Designing a minibinder for a Solirubrobacterales anti-sigma factor antagonist

Target, the anti-sigma factor antagonist from a Solirubrobacterales bacterium: MKATFACTHFAVRVSGGSDAMIEVSGELDIASVPAFEAAVRRLDLPRRRSAVLDLGRLVFIDATGLHALLDLQAECLDASIALTITPAPRNVQRVFELSGVDRLLDTSAPRRGNTP

Starting minibinder: MSEEEAKEFLLWFLETDLEIEREIIALKREYGGDDDLDEIFEYYRRMNRRFQGEFLDLVENGGSEEELRELREEIERAEEEVIELLEEVVRRR

Predicted complex (target, then binder):
Amino acid sequence: MKATFACTHFAVRVSGGSDAMIEVSGELDIASVPAFEAAVRRLDLPRRRSAVLDLGRLVFIDATGLHALLDLQAECLDASIALTITPAPRNVQRVFELSGVDRLLDTSAPRRGNTP
Amino acid sequence: MSEEEAKEFLLWFLETDLEIEREIIALKREYGGDDDLDEIFEYYRRMNRRFQGEFLDLVENGGSEEELRELREEIERAEEEVIELLEEVVRRR
């Protein structure tokens, strides 16, 4: 399946079968989180074995956006879905690091006990 | 600035931003389609983008505790201005 959800300065694409892909671009904030949440609902996570959250094009995030990512991770954990989160661009990654969210998210990037 | 100072600043910044954005959205829902509220929301979001960028630049470039304090004061003044604009919209209704 494939679907795109968008609003001003934000887009998310969901795709795949038992191994889902969630590609986020632009600004994930209080205005765009509803579109992100709609995309996650459309994906119907309990039907999936794994998901990749691709943050490579995410250029801004606020507190509401951070909570939305944590909610996605919790949902995947509850459904026993392997979630892989790709590295975000530097500024967003620094927000993760300074907020402590990087330790809460299980990411595939070399930052949980790896090189700085 | 220290790593602990940067973490404390970011968490303060994110929480304050959330409070103001929630208030603006609640007012937009209550008063529906108010052009002044839409304009205030966009003004605030542009400022918030700029302030986060300035903060992250200070972190990247080893900004001083004094520079961080100055940025915080600038953010607080801007937030007070937004609150006053919101209060004015409510009073006119």
């Amino acid at each position: 399946m494939k679907a795109t959800f968008a609003c001003t300065h934000f887009a998310v694409r969901v795709s795949g079968g038992s191994d889902a892909m969630i590609e986020v671009s632009g600004e994930l904030d209080i205005a765009s989180v509803p579109a992100f949440e709609a995309a996650v609902r459309r994906l119907d996570l309990p039907r999936r074995r794994s998901a990749v959250l691709d943050l490579g094009r995410l250029v801004f995030i606020d507190a509401t956006g951070l909570h939305a990512l944590l909610d996605l991770q919790a949902e995947c954990l509850d459904a026993s879905i392997a979630l892989t989160i790709t590295p975000a661009p530097r500024n967003v990654q620094r927000v993760f690091e300074l907020s402590g969210v990087d330790r809460l998210l299980d990411t595939s990037a070399p930052r949980r006990g790896n090189t700085p | 600035m220290s790593e602990e100072e940067a973490k404390e600043f970011l968490l303060w910044f994110l929480e304050t931003d959330l409070e103001i954005e929630r208030e603006i959205i609640a007012l937009k829902r209550e008063y529906g389609g108010d052009d002044d509220l839409d304009e205030i929301f966009e003004y605030y979001r542009r400022m918030n983008r700029r302030f986060q960028g300035e903060f992250l630049d200070l972190v990247e470039n080893g900004g001083s505790e004094e520079e961080l304090r100055e940025l915080r004061e600038e953010i607080e003044r801007a937030e007070e201005e937004v609150i006053e604009l919101l209060e004015e919209v409510v009073r006119r209704r």

Every structure here, and every gain, loss or tie in binding, is a computed estimate rather than a measurement.

1. The starting binder is our baseline, the design to beat. Its Leu14, on helix 1, touches target Asp62, and its Phe55, on helix 2, rests against target Leu98. Would L14W with F55W hurt its grip? Prediction: Yes, binding weakens sharply. Trp14 reaches target Asp62, Ala63, Leu66, Val95 and Ser99, and Trp55 keeps Leu98, but binder Leu10 and Leu11 lose their contacts. The bulky rings may crowd their neighbors off the target.

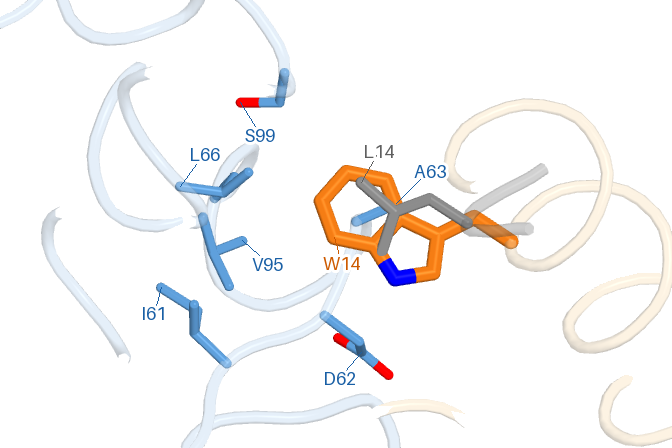
L14W near target Asp62, Ala63, Leu66, Val95 and Ser99, with the old side chain gray, the new one orange and target residues blue. Dashes in these pictures mark polar contacts in a single prediction; some don't hold up in repeat predictions, and the text doesn't count them.

2. Binder Arg49, on helix 2, lies against target Phe60 and forms salt bridges with Glu27 and Asp29, all loop residues. Binder Phe55 covers target Leu98. Does the design with R49S and F55D gain or lose affinity? Prediction: It loses a great deal. No reliable bound structure emerges, so its contacts are unknown. Serine presumably cannot replace the salt bridges, and aspartate would put charge against a greasy surface.

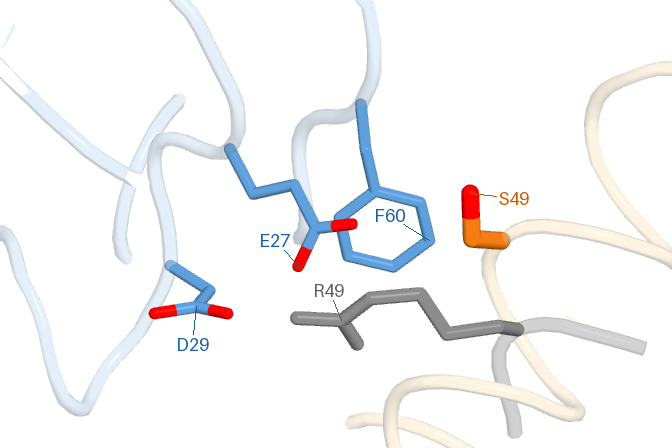
R49S with target Glu27, Asp29 and Phe60.

3. Binder Glu60, on helix 2, pairs with target Arg90 and Arg94, while binder Phe55 meets target Leu98. True or false: F55W with E60D would boost affinity? Prediction: False; affinity falls steeply. Both new residues keep the old partners, so the contacts do not explain the drop. Trp55 has now appeared in two poor designs, which makes it the suspect.

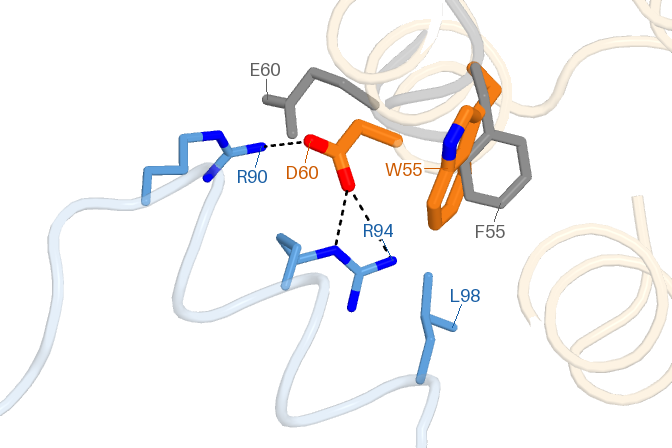
E60D and F55W with target Arg90, Arg94 and Leu98.

4. Binder Arg49 bridges to target Glu27 and Asp29, and binder Glu60 to target Arg90 and Arg94. How would you rate R49K with E60A? Prediction: Neutral, most likely, so the baseline stays. Lys49 preserves the salt bridges and the contact with target Phe60, while Ala60 has no lasting partner. Lysine appears to be a fair substitute, and the Glu60 bridges seem dispensable.

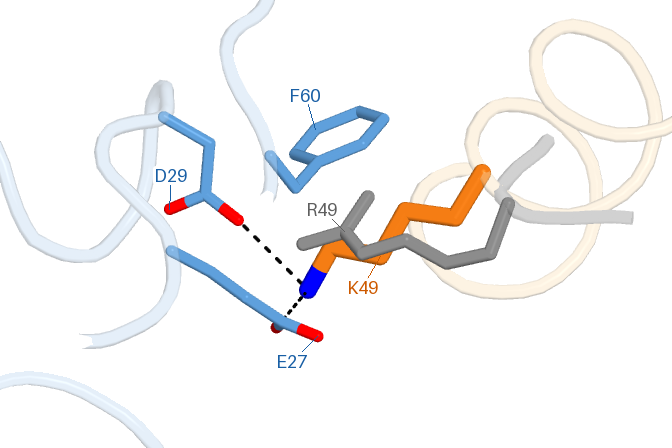
R49K with target Glu27, Asp29 and Phe60.

5. On helix 1, binder Lys7 touches target Leu98. On helix 2, binder Gln52 lies against target Phe60 and hydrogen-bonds to the backbone of Ile61. Do K7W and Q52I improve, impair or maintain binding? Prediction: They likely impair it severely. The binder cannot be placed on the target with any certainty. Isoleucine's side chain cannot make that hydrogen bond, and tryptophan may be too bulky, but the two effects cannot be separated.

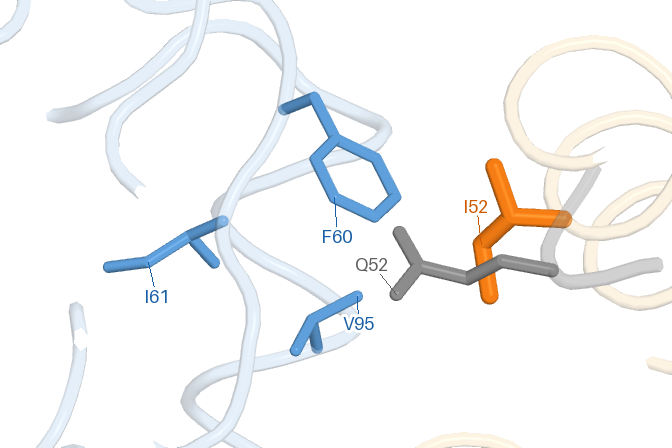
Q52I with target Phe60, Ile61 and Val95.

6. Binder Arg49 engages target Glu27, Asp29 and Phe60, and binder Val59, on helix 2, touches target Leu98. How does a design with R49K and V59D compare with the baseline? Prediction: It binds more tightly. Lys49 keeps Glu27 and Phe60 but gives up the Asp29 bridge, and Asp59 forms a salt bridge with target Arg94. Binder Ala6 and Asp17 also gain contacts with target Leu98 and Ala63, respectively. Since R49K was part of a neutral pair, the new charge pairing is the likelier cause. Both swaps enter the baseline.

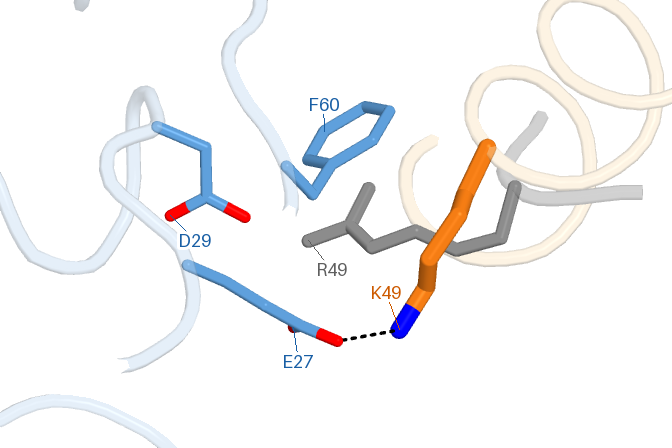
R49K with target Glu27, Asp29 and Phe60.

7. Binder Glu21, on helix 1, touches target Ile30, hydrogen-bonds to Thr64 and sits near the like charge of Asp62. Binder Leu56, on helix 2, meets target Asn91, Arg94 and Val95. Would E21Y with L56I hurt the grip? Prediction: No, binding should hold steady, and the baseline stands. Tyr21 keeps only Ile30, and Ile56 only Arg94. Relief from charge repulsion may offset the lost contacts.

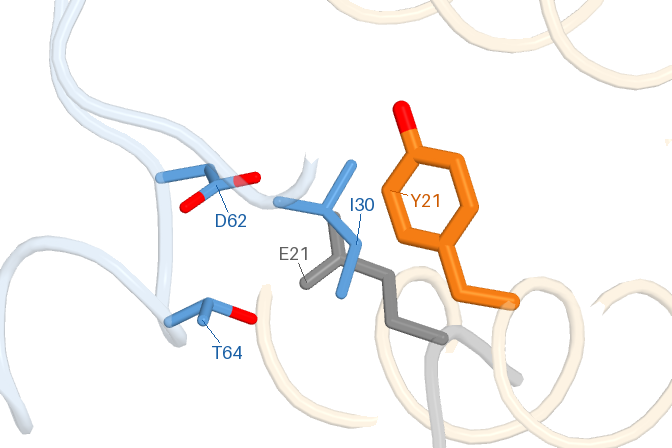
E21Y with target Ile30, Asp62 and Thr64.

8. Binder Leu14 now nestles against target Ala63 and Leu66, and binder Lys49 holds target Glu27 and Phe60. Do L14V and K49N gain or lose affinity? Prediction: They lose heavily. Val14 only grazes Ala63. Asn49 keeps Phe60 but trades its salt bridge for a hydrogen bond, although binder Arg46 now pairs with Glu27. Both replacements are shorter, so lost reach at either site could be responsible.

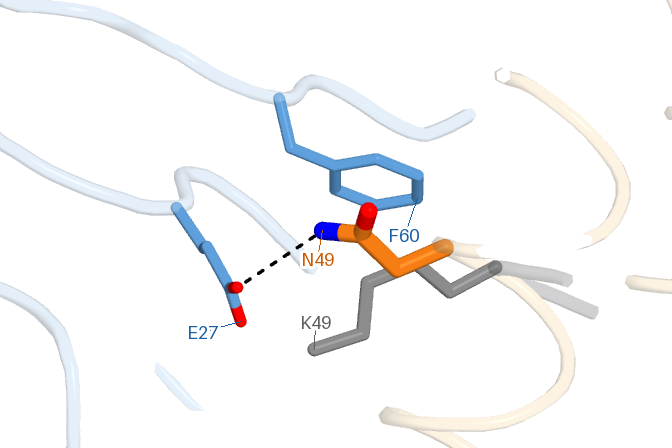
K49N with target Glu27 and Phe60.

9. Binder Leu11, on helix 1, touches target Ser99, and binder Glu60 now pairs with target Arg90. True or false: L11I with E60R would boost affinity? Prediction: False; affinity stays level, and neither swap is kept. Ile11 brushes target Leu98 and Ser99, while Arg60 hydrogen-bonds to target Asn91. That even a charge reversal is tolerated suggests again that binder position 60 contributes little.

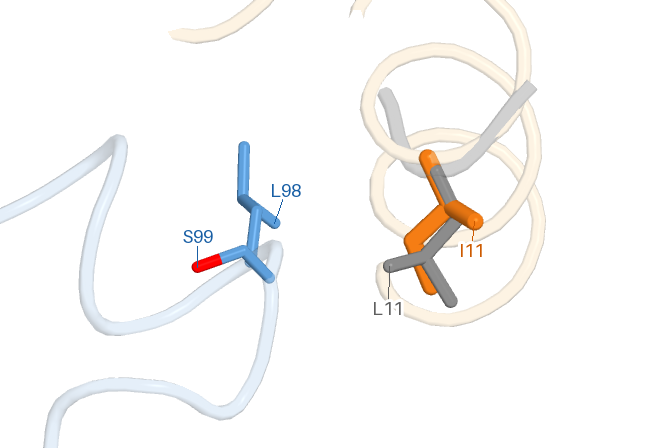
L11I with target Leu98 and Ser99.

10. Binder Glu3, early in helix 1, forms a salt bridge with target Arg94, and binder Phe55 still covers target Leu98. How would you rate E3Q with F55Y? Prediction: Very harmful, most likely. Gln3 retains a hydrogen bond to Arg94, and Tyr55 keeps Leu98, but binder Ala6 loses Leu98 and binder Leu18 loses target His67. The missing charge may matter, or position 55 may have no place for a hydroxyl. Every design replacing Phe55 has fared badly, though always with a second swap.

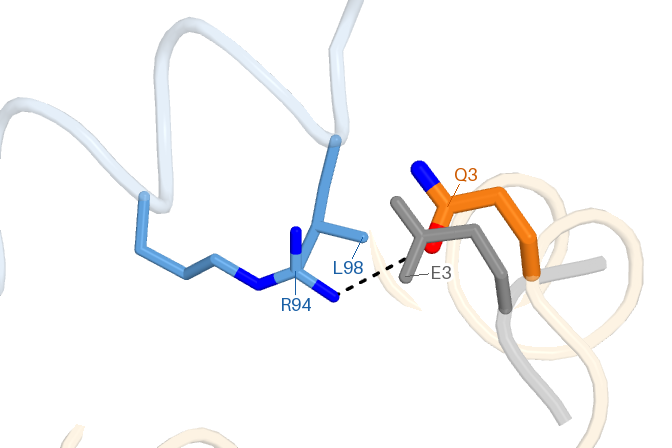
E3Q with target Arg94 and Leu98.

11. On helix 1, binder Asp17 touches target Ala63 and hydrogen-bonds to its backbone, close to the negative Asp62. Binder Leu18 meets target Ala63 and His67. Do D17T and L18Y improve, impair or maintain binding? Prediction: They likely maintain it, leaving the baseline unchanged. Thr17 makes no persistent contact, while Tyr18 adds target Thr64 to leucine's partners. A loss and a gain may be canceling.

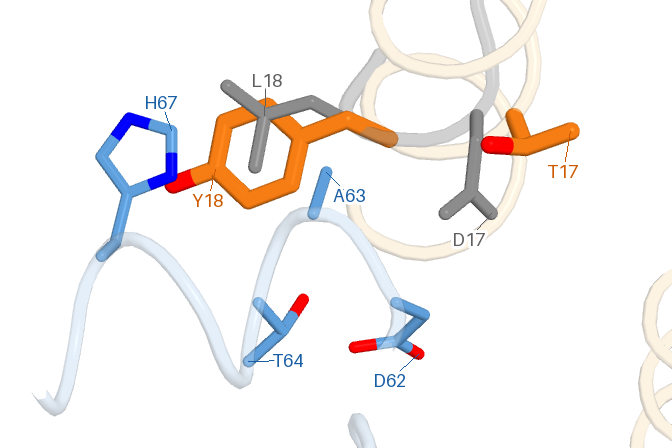
L18Y and D17T with target Asp62, Ala63, Thr64 and His67.

12. Binder Leu11 touches target Ser99, and binder Leu18 lies against target Ala63 and His67. How does a design with L11I and L18Y compare with the baseline? Prediction: It binds more tightly. Ile11 skims target Leu98 and Ser99, Tyr18 spreads over Ala63, Thr64 and His67, and binder Ile24 reaches target Ile30. The broad ring plausibly covers this target helix better with Asp17 still in place, although neither swap is tested alone. Both join the baseline.

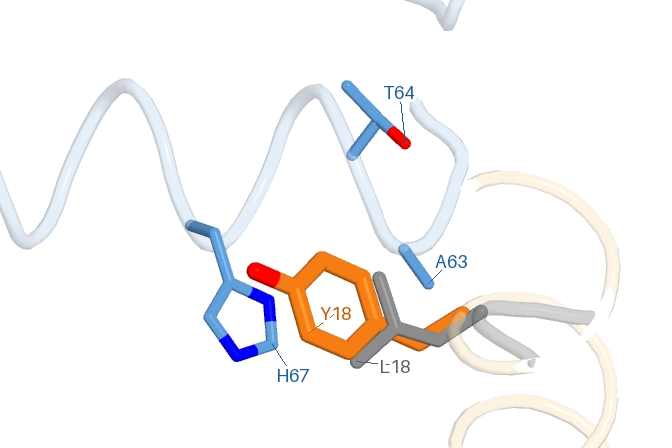
L18Y with target Ala63, Thr64 and His67.

13. Binder Leu10, on helix 1, sits against target Val95 and Leu98. Binder Asn48, on helix 2, lightly contacts target Phe60 and Asp62. Would L10Y with N48E hurt the grip? Prediction: Yes, it would weaken binding. Tyr10 keeps leucine's partners, but binder Ala6 loses Leu98, and Glu48 presses a negative charge against Asp62. Repulsion, crowding by the ring, or both could account for the decline.

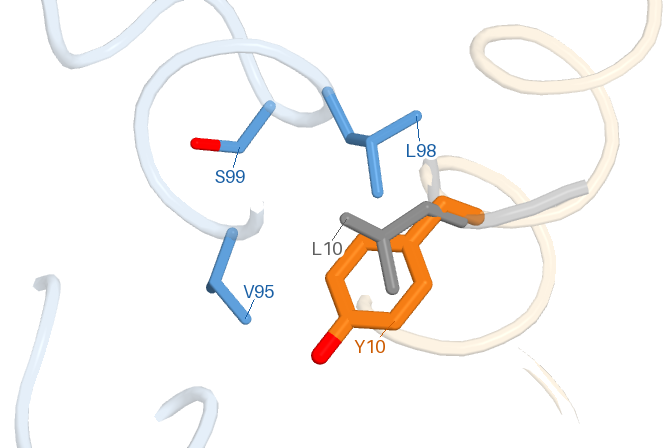
L10Y with target Val95, Leu98 and Ser99.

14. Binder Asp17 bonds to the backbone of target Ala63 near Asp62, and binder Asp59 pairs with target Arg94. Do D17S and D59N gain or lose affinity? Prediction: Neither; affinity is about the same, and the baseline holds. Ser17 makes only faint contact with Ala63, while Asn59 hydrogen-bonds to Arg94. A neutral polar partner may satisfy that arginine, or easing the repulsion from Asp62 may hide a cost.

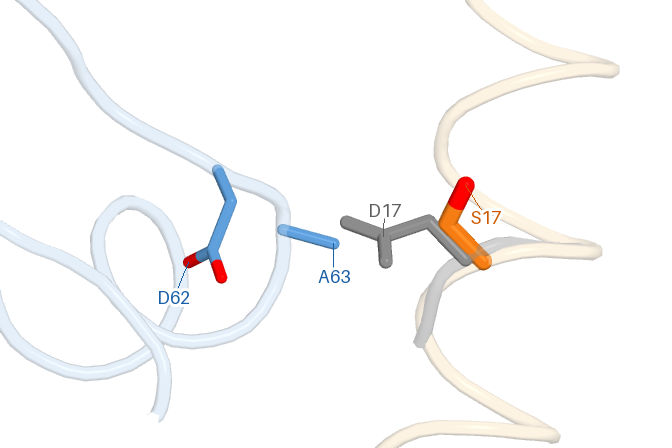
D17S with target Asp62 and Ala63.

15. On helix 1, binder Ala6 touches target Leu98, and binder Leu10 touches both Val95 and Leu98. True or false: A6V with L10M would boost affinity? Prediction: False; affinity stays level, so the swaps are dropped. Val6 and Met10 meet the same partners as before. This hydrophobic patch seems to accept modest changes in nonpolar shape without rewarding them.

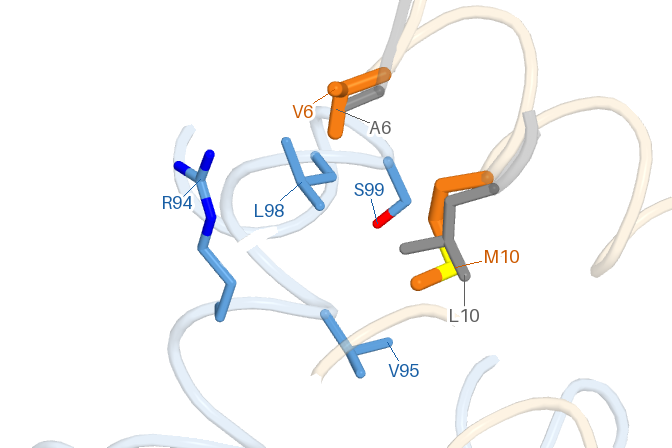
L10M and A6V with target Arg94, Val95, Leu98 and Ser99.

16. Binder Phe41, on helix 2, covers target loop residues Ile30 and Ala31, while binder Ala78, on helix 3, has no regular target partner. How would you rate F41Q with A78G? Prediction: Neutral, most likely, and neither is adopted. Gln41 keeps Ile30 but loses Ala31, and Gly78 stays out of the interface. An aromatic ring seems optional here, perhaps because other binder residues also cover Ile30.

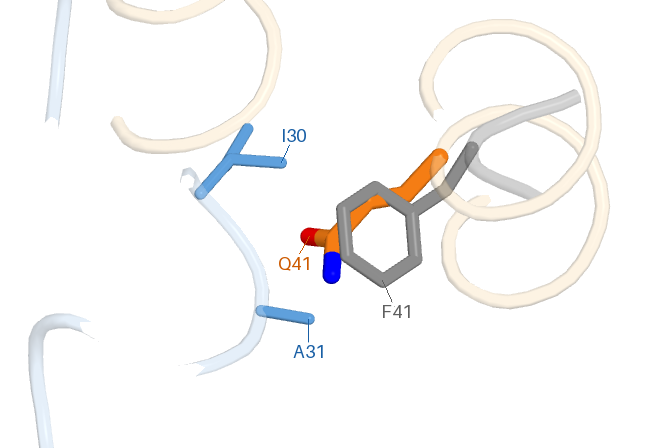
F41Q with target Ile30 and Ala31.

17. Binder Asp17 hydrogen-bonds to target Ala63, and binder Glu21 touches target Ile30 and bonds to the side chain and backbone of Thr64. Both lie near target Asp62. Do D17T and E21A improve, impair or maintain binding? Prediction: They likely impair it. Thr17 loses its hold, Ala21 keeps only Ile30, and binder Ile24 slips off Ile30. D17T and E21Y each appeared in neutral designs, so alanine's small size, or trimming both positions together, may be the problem.

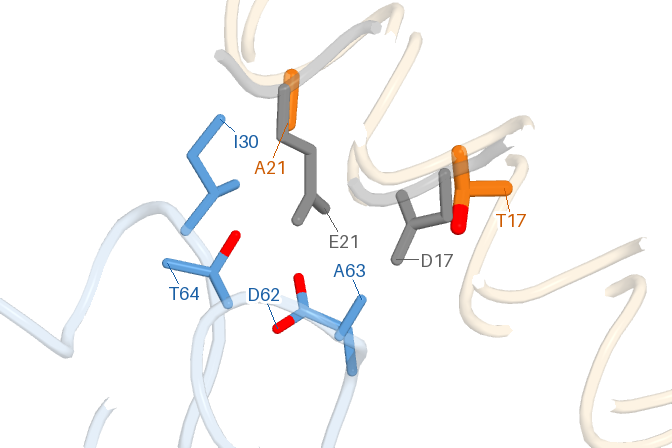
E21A and D17T with target Ile30, Asp62, Ala63 and Thr64.

18. Binder Asp17 and Glu21 again flank the negative target Asp62, bonding to Ala63 and Thr64, respectively. How does a design with D17E and E21K compare with the baseline? Prediction: It binds about as well, and the baseline remains. Glu17 keeps the backbone bond to Ala63. Lys21 still touches target Ile30 and turns repulsion from Asp62 into a salt bridge, but the Thr64 bonds disappear. The exchange may simply come out even.

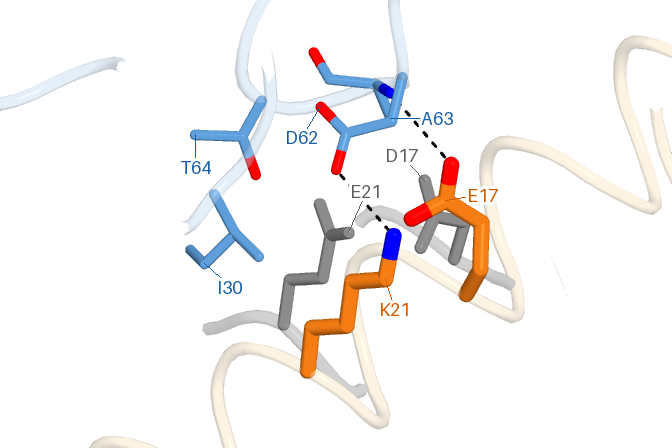
E21K and D17E with target Ile30, Asp62, Ala63 and Thr64.

The best design overall is design 12, carrying L11I, L18Y, R49K and V59D. It is predicted to bind better than the starting binder, with a confidently modeled interface.

Final sequence: MSEEEAKEFLIWFLETDYEIEREIIALKREYGGDDDLDEIFEYYRRMNKRFQGEFLDLDENGGSEEELRELREEIERAEEEVIELLEEVVRRR

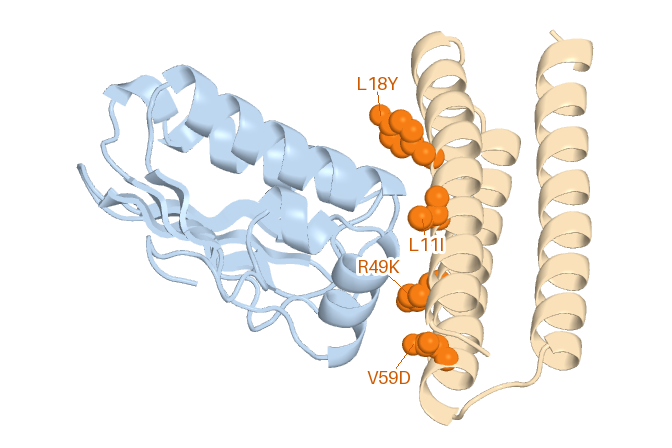
The final complex, with the target pale blue, the binder pale orange and the side chains that differ from the start as orange spheres.

What, then, does this target want? Because the swaps come in pairs, the lessons for individual positions are inferences. Against target Val95 and Leu98, the predictions favor a nonpolar surface from binder helices 1 and 2, with leucine or methionine at 10 and phenylalanine at 55. Along target Ala63 to His67, they favor leucine at binder position 14 and tyrosine at 18, the latter together with isoleucine at 11.

At the target's loops, the predictions favor a long, positive side chain at binder position 49 for Glu27, and keeping Gln52 for the Ile61 backbone. Position 21 accepts varied chemistry beside target Ile30 as long as the side chain is sizable. Target Arg94 is best met by aspartate or asparagine at binder position 59, with Glu3 retained. Binder positions 41 and 60 appear forgiving.

The predictions argue against replacing Phe55, putting bulky aromatics at binder positions 7, 10 or 14, shortening 14 or 49, trimming 17 and 21 together, and adding an acid at 48 beside target Asp62.